# Substitutions in a nanobody designed against a glutaredoxin domain

The target is a glutaredoxin domain-containing protein from a Vulcanimicrobiota bacterium.

Target sequence: MEETTIYTKPGCPYCAAAMDDFRTRKVAFRQVDVQHDLTAREEMRRLSGGLRVPTIVHPDGKVDVGFDGF

Starting nanobody, numbered sequentially: EVQLVESGGGLVQPGGSLRLSCVGSGRTLSDMLLGWYRQAPGQEPEFLARISVRGRTTYADSVKGRFTISRDLAKSTVYLQMDYLKPEDTAVYYCNAYARGLPAPAWGQGTQVTVSS

Folding the sequences together gives this model.
Amino acid sequence: MEETTIYTKPGCPYCAAAMDDFRTRKVAFRQVDVQHDLTAREEMRRLSGGLRVPTIVHPDGKVDVGFDGF
Amino acid sequence: EVQLVESGGGLVQPGGSLRLSCVGSGRTLSDMLLGWYRQAPGQEPEFLARISVRGRTTYADSVKGRFTISRDLAKSTVYLQMDYLKPEDTAVYYCNAYARGLPAPAWGQGTQVTVSS
Repeated sequence: MEETTIYTKPGCPYCAAAMDDFRTRKVAFRQVDVQHDLTAREEMRRLSGGLRVPTIVHPDGKVDVGFDGF
Repeated sequence: EVQLVESGGGLVQPGGSLRLSCVGSGRTLSDMLLGWYRQAPGQEPEFLARISVRGRTTYADSVKGRFTISRDLAKSTVYLQMDYLKPEDTAVYYCNAYARGLPAPAWGQGTQVTVSS
């Protein structure tokens, strides 16, 4: 991937905080809603080993589950 | 709805200390992600500190070791203890909260901190 992808659900406070952090640090990202996109949810499960949001996939392929270790 | 009100700002000499308070109302703070930011004129807001729902803290490098975030859930209050203040810390300080079910974080109105001799 050429940019950071963040998998989110509506109303998730840690998801909102993570996206605000990216905007403040000027990190380009795309948001993927896993509540309403079942294909994306399965992709997140494959990448992260679960269904926890946020899940962040970096351009280098690193996967972070949760926001900032929380 | 969540309402946040900051207080405790003021004028302080370099090397001094201040404790900011942020009182929340409308909802309990116990399930919220709480933080402090500051903004100087003509600059974008700067993240300073965050305390998670479980009480874990995160700090910006610029304030680590000098600023401490804490909370008293019984008083619905978030604190920012600021030590060894420098003129560069002069800004309006804001608290915010992310809560389940809110479309955007709640923000306080800000409290002015001025560090000057």

All structures and outcomes here come from computed predictions rather than measurements.

## T58D

Q: Should the T58D mutant bind the target worse than its parent, the best design so far?

A: Yes, it is predicted to bind worse. This puts a negative charge in the binder's CDR2 loop. Neither design has a reliably modelled position on the target, so contacts cannot explain the drop.

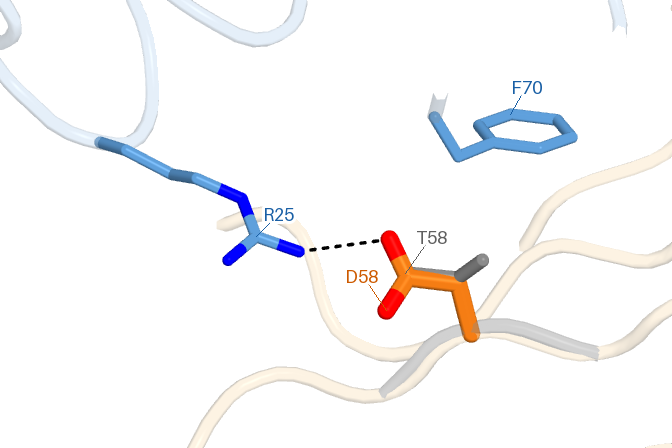
T58D near target R25 and F70, with the parent overlaid on the mutant's pose (old side chain gray, new orange, target residues blue). Each close-up shows one of several predicted models, with close polar atoms joined by dashes; the text follows the consensus of the predictions, so the two can differ.

## Y98K

Q: Suppose Y98K were present. Would the nanobody become a poorer binder?

A: Yes, a poorer one in the prediction. An aromatic ring in CDR3 gives way to a flexible, positive side chain, but both complexes are too uncertain to show why that matters.

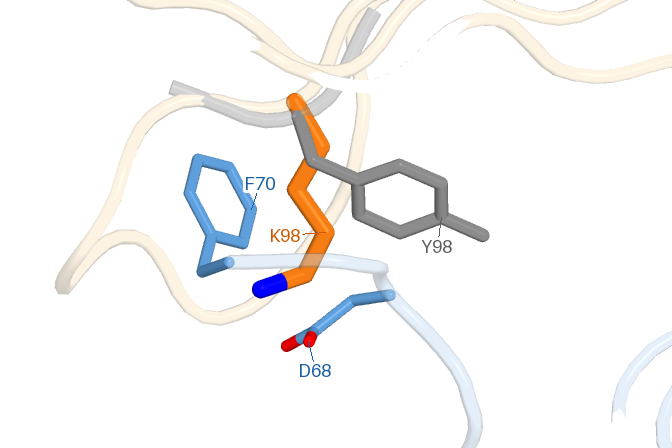
Y98K near target D68 and F70, with the parent overlaid on the mutant's pose.

## T58R, A99K and L102F

Q: Does the nanobody bind better with T58R, A99K and L102F?

A: No, predicted binding is worse. Two positive charges and a ring are added across CDR2 and CDR3, with no dependable pose to interpret. The starting design remains the parent.

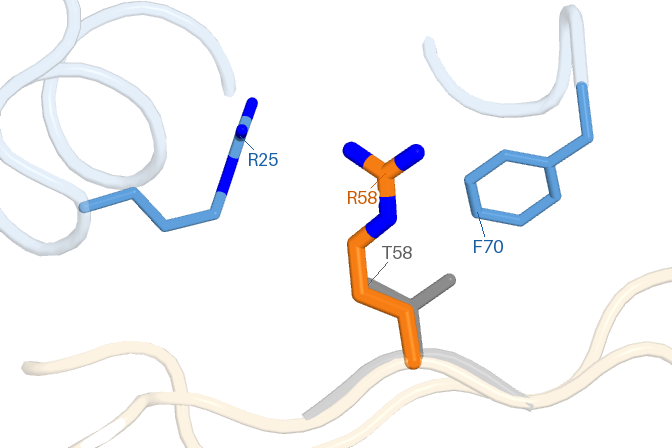
T58R near target R25 and F70, with the parent overlaid on the mutant's pose.

## R56F, Y98F and A99S

Q: Should the mutant carrying R56F, Y98F and A99S bind worse than the parent?

A: Yes, it is expected to. CDR2 trades a charge for a ring, while CDR3 loses one hydroxyl and gains another. The binder's placement stays uncertain, leaving the cause unknown.

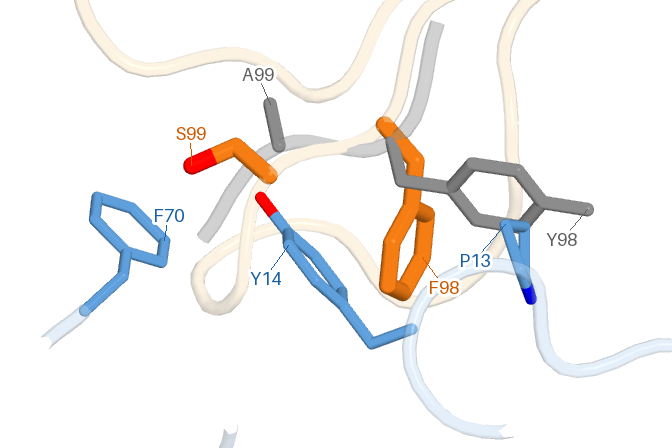
Y98F and A99S near target P13, Y14 and F70, with the parent overlaid on the mutant's pose.

## V53L, T58R and L102F

Q: Suppose V53L, T58R and L102F were present. Would binding suffer?

A: No, it is predicted to improve, and this mutant becomes the parent. A credible pose now emerges. In CDR2, L53 rests against target P13 and Y14, with a backbone hydrogen bond to Y14, while R58 lies against target D68 and F70. In CDR3, F102 makes no consistent contact.

Leucine plausibly suits the proline and tyrosine rings, and arginine an acidic, aromatic patch. Yet T58R and L102F fared worse alongside A99K, so context matters, and no substitution earns the credit alone.

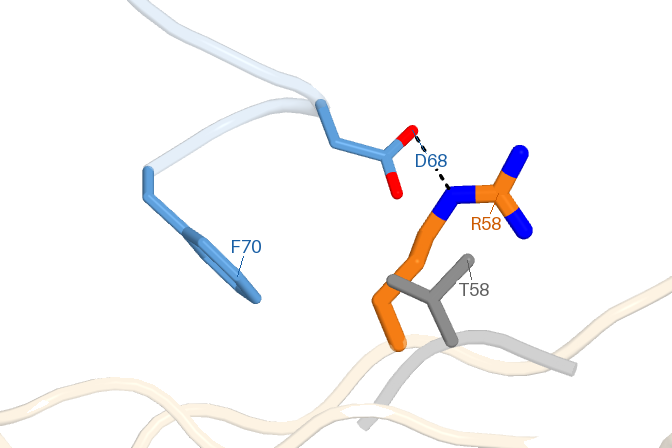
T58R with target D68 and F70.

## R50L and L53D

Q: Do R50L and L53D make the nanobody bind better?

A: No, predicted binding is far worse. In the parent's CDR2, R50 forms a salt bridge with target D68 and lies against F67 and F70. Leucine cannot keep that bridge, and aspartate at binder position 53 brings charge where leucine met target P13 and Y14. Either could explain why the mutant lacks a reliable pose.

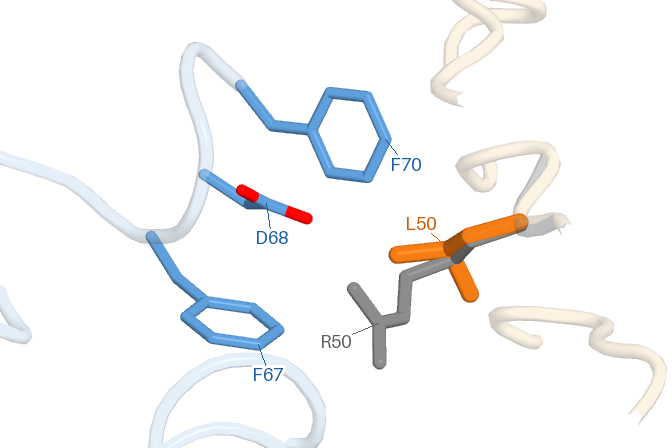
R50L near target F67, D68 and F70, with the mutant overlaid on the parent's pose.

## R50F, R56Y and G101R

Q: Should we expect weaker binding from R50F, R56Y and G101R?

A: Yes, far weaker by prediction, and the pose becomes uncertain. In the parent, R50 pairs with target D68, R56 leans on target F70, and G101 in CDR3 shares a backbone-to-backbone hydrogen bond with target G11. Phenylalanine cannot supply the salt bridge, and replacing glycine may hinder the close backbone approach, though these effects are not separated.

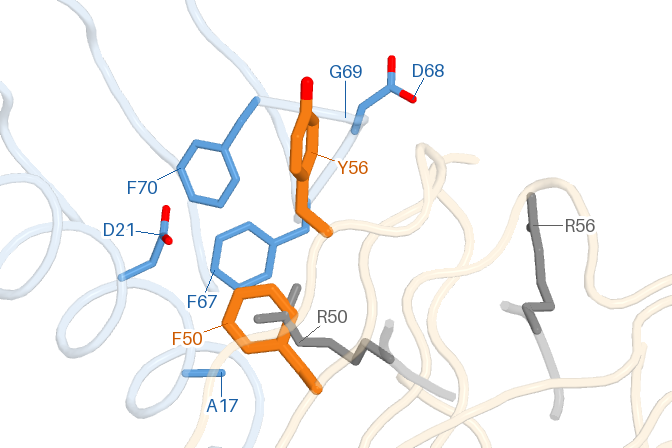
R50F and R56Y with target residues including F67, D68, G69 and F70.

## A99K

Q: Suppose A99K were introduced alone. Would the nanobody be a poorer binder?

A: Yes, a far poorer one as modelled. A99 in CDR3 only grazes target G11 and P13, and with lysine the binder cannot be placed confidently. Such slight contacts do not explain so large a loss.

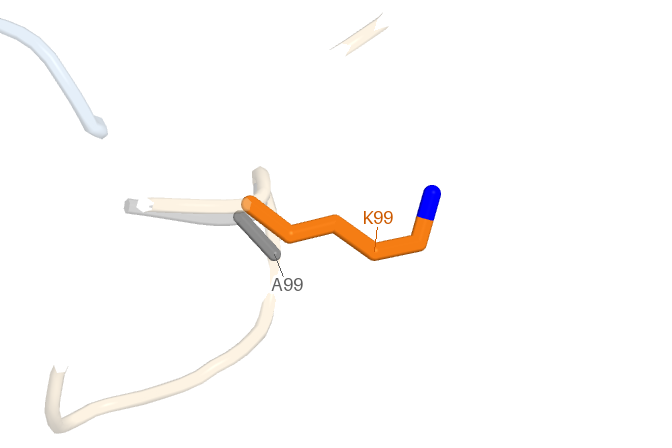
A99K, with no target residue close enough to draw.

## M32S and T57Q

Q: Is binding better with M32S and T57Q?

A: Yes, it is predicted to be better, and both are carried forward. Position 32 in CDR1 has no lasting target contact as either methionine or serine. In CDR2, T57 brushes target F70, whereas Q57 makes no regular contact. The contacts leave this gain unexplained.

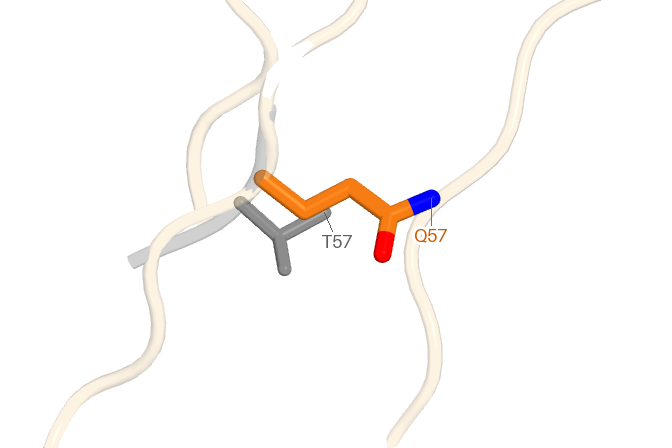
T57Q, with no target residue within drawing range.

## A99G and R100H

Q: Should the mutant with A99G and R100H bind worse than the parent?

A: Yes, computed binding is far worse. Both original CDR3 residues lightly touch target G11 and P13, and the mutant has no trustworthy pose. Glycine's flexibility or the loss of arginine might alter the loop's shape, but that is an inference.

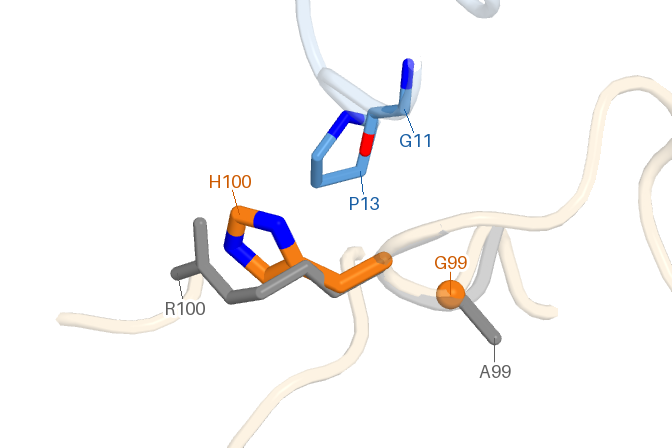
A99G and R100H with target G11 and P13.

## P103D

Q: Suppose the nanobody carried P103D. Would it bind more poorly?

A: No, it is predicted to bind better, and P103D joins the parent. Proline at this CDR3 position only skims target A16, whereas aspartate hydrogen-bonds to the backbone of target G11. Its carboxylate can accept a bond that proline's side chain cannot, probably adding a second anchor beside binder G101.

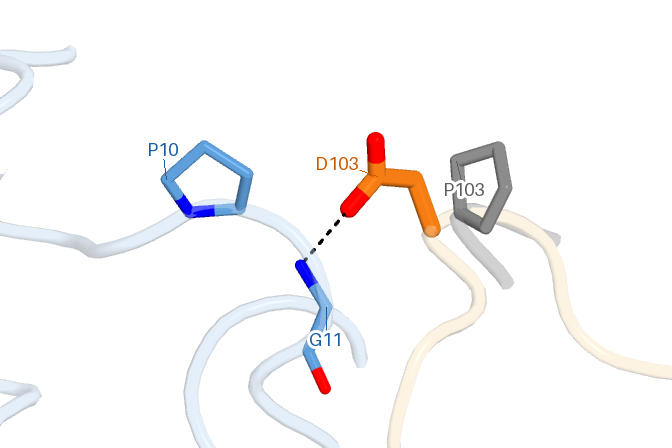
P103D with target P10 and G11.

## L29I, R56G and A99K

Q: Does binding improve with L29I, R56G and A99K?

A: Yes, predicted binding improves, and all three are kept. Position 29 in CDR1 has no stable contact before or after. Binder R56 lies against target F70 and hydrogen-bonds to the G69 backbone. G56 scarcely reaches F70, but binder R58 takes over the bond to G69, which may compensate.

K99 grazes target G11 and P13, as alanine does. Since A99K alone was very costly in an earlier parent, its effect seems to depend on the surrounding sequence. The gain cannot be assigned to one substitution.

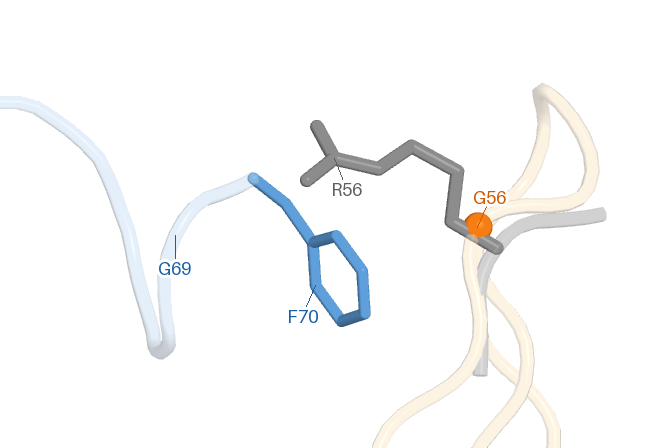
R56G with target G69 and F70.

## S52I

Q: Should the S52I mutant bind less well than the parent?

A: Yes, far less well in the prediction. S52 in CDR2 fits against target Y14 and F70, while isoleucine keeps only Y14. Binder L33 and R50 also lose target F70, and binder L53 loses target P13.

Binder L33 gains contact with P13 and binder R58 gains a salt bridge to target D68, but these apparently fall short. The larger, branched side chain probably pushes the interface out of alignment around F70.

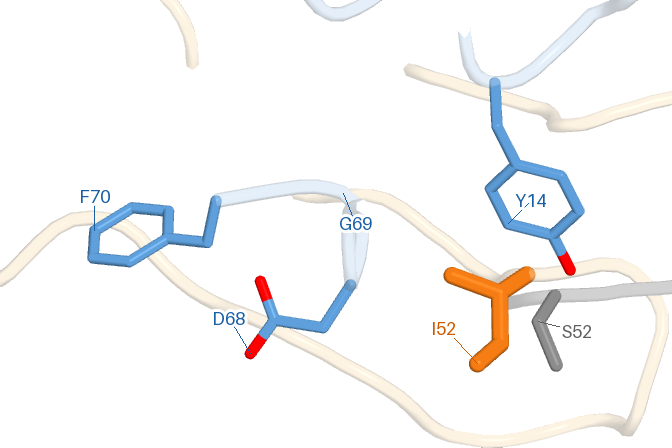
S52I with target Y14, D68, G69 and F70.

## F102N

Q: Suppose F102N were present. Would this be a poorer binder?

A: No, it is predicted to be about as good, and the parent keeps F102. Both side chains make only glancing contact with target G11, suggesting that this CDR3 position does not need a ring.

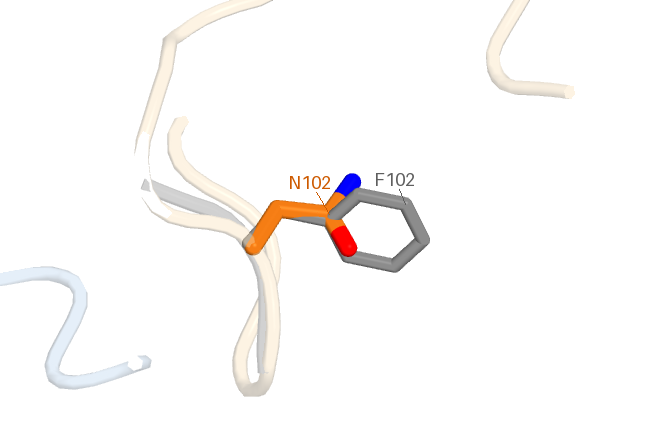
F102N, with no target residue near enough to show.

## R50Q, R58K and G101A

Q: Does the nanobody bind better with R50Q, R58K and G101A?

A: No, modelled binding is far worse, with no dependable pose. Glutamine lacks the charge for R50's salt bridge to target D68. Lysine may not reproduce R58's hydrogen bonds to the backbone of target D68 and G69, since arginine spreads its donors over a broad, flat group. Alanine may crowd G101's backbone bond to target G11. Any of these could contribute.

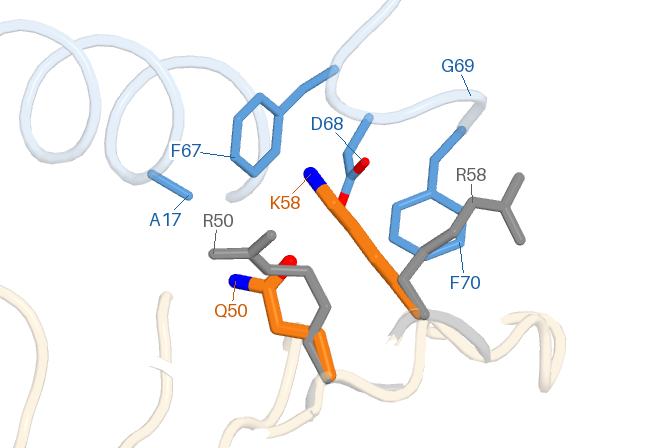
R50Q and R58K near target F67, D68, G69 and F70, with the mutant overlaid on the parent's pose.

## L33R, S52N and R58Y

Q: Should L33R, S52N and R58Y together weaken binding?

A: Yes, it is predicted to be far weaker, and the pose is uncertain. In the parent, L33 in CDR1 nestles among target Y14, F67 and F70, an aromatic patch that may accommodate a long, charged side chain poorly. Asparagine enlarges binder position 52 beside Y14 and F70, and tyrosine is unlikely to replace both of R58's bonds to the target backbone. Their separate costs are unknown.

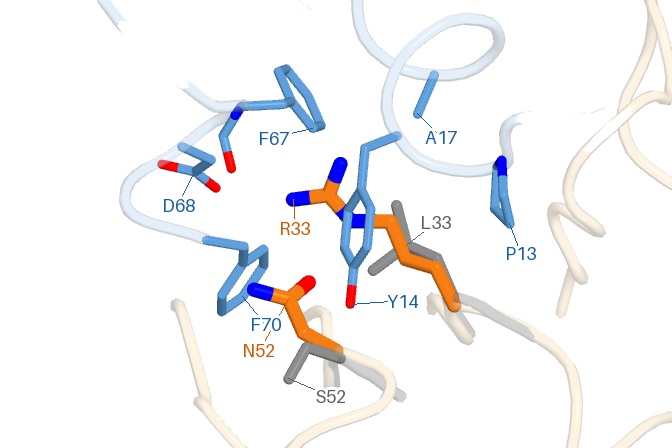
L33R and S52N near target residues including Y14, F67 and F70, with the mutant overlaid on the parent's pose.

## The final design and what this target wants

The best design carries L29I, M32S, V53L, R56G, T57Q, T58R, A99K, L102F and P103D. It has a confidently modelled interface and is predicted to bind far better than the start.

Final sequence: EVQLVESGGGLVQPGGSLRLSCVGSGRTISDSLLGWYRQAPGQEPEFLARISLRGGQRYADSVKGRFTISRDLAKSTVYLQMDYLKPEDTAVYYCNAYKRGFDAPAWGQGTQVTVSS

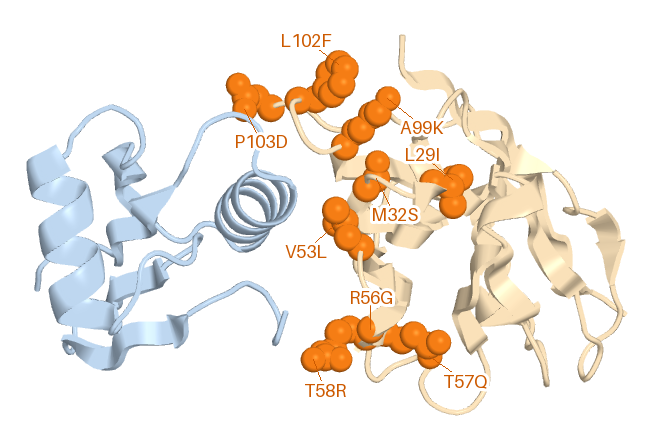
The final complex, with the target pale blue, the binder pale orange and side chains that differ from the start as orange spheres.

The predictions favor binder leucines at 33 and 53 and a small serine at 52, which together cover target P13, Y14, F67 and F70. They favor arginine at 50 for the salt bridge to target D68, and at 58 for bonds to the backbone of D68 and G69. In CDR3, glycine at 101 and aspartate at 103 hold the backbone of target G11. Binder Y98 lies along target P13, A16, A17 and D20, hydrogen-bonding to D20, while position 102 accepts phenylalanine or asparagine.

The predictions disfavor branched bulk at binder position 52 and suggest caution at 99, where context matters. They also argue against charging 33 or 53, or replacing R50, R58 or G101, although that evidence comes only from combined substitutions.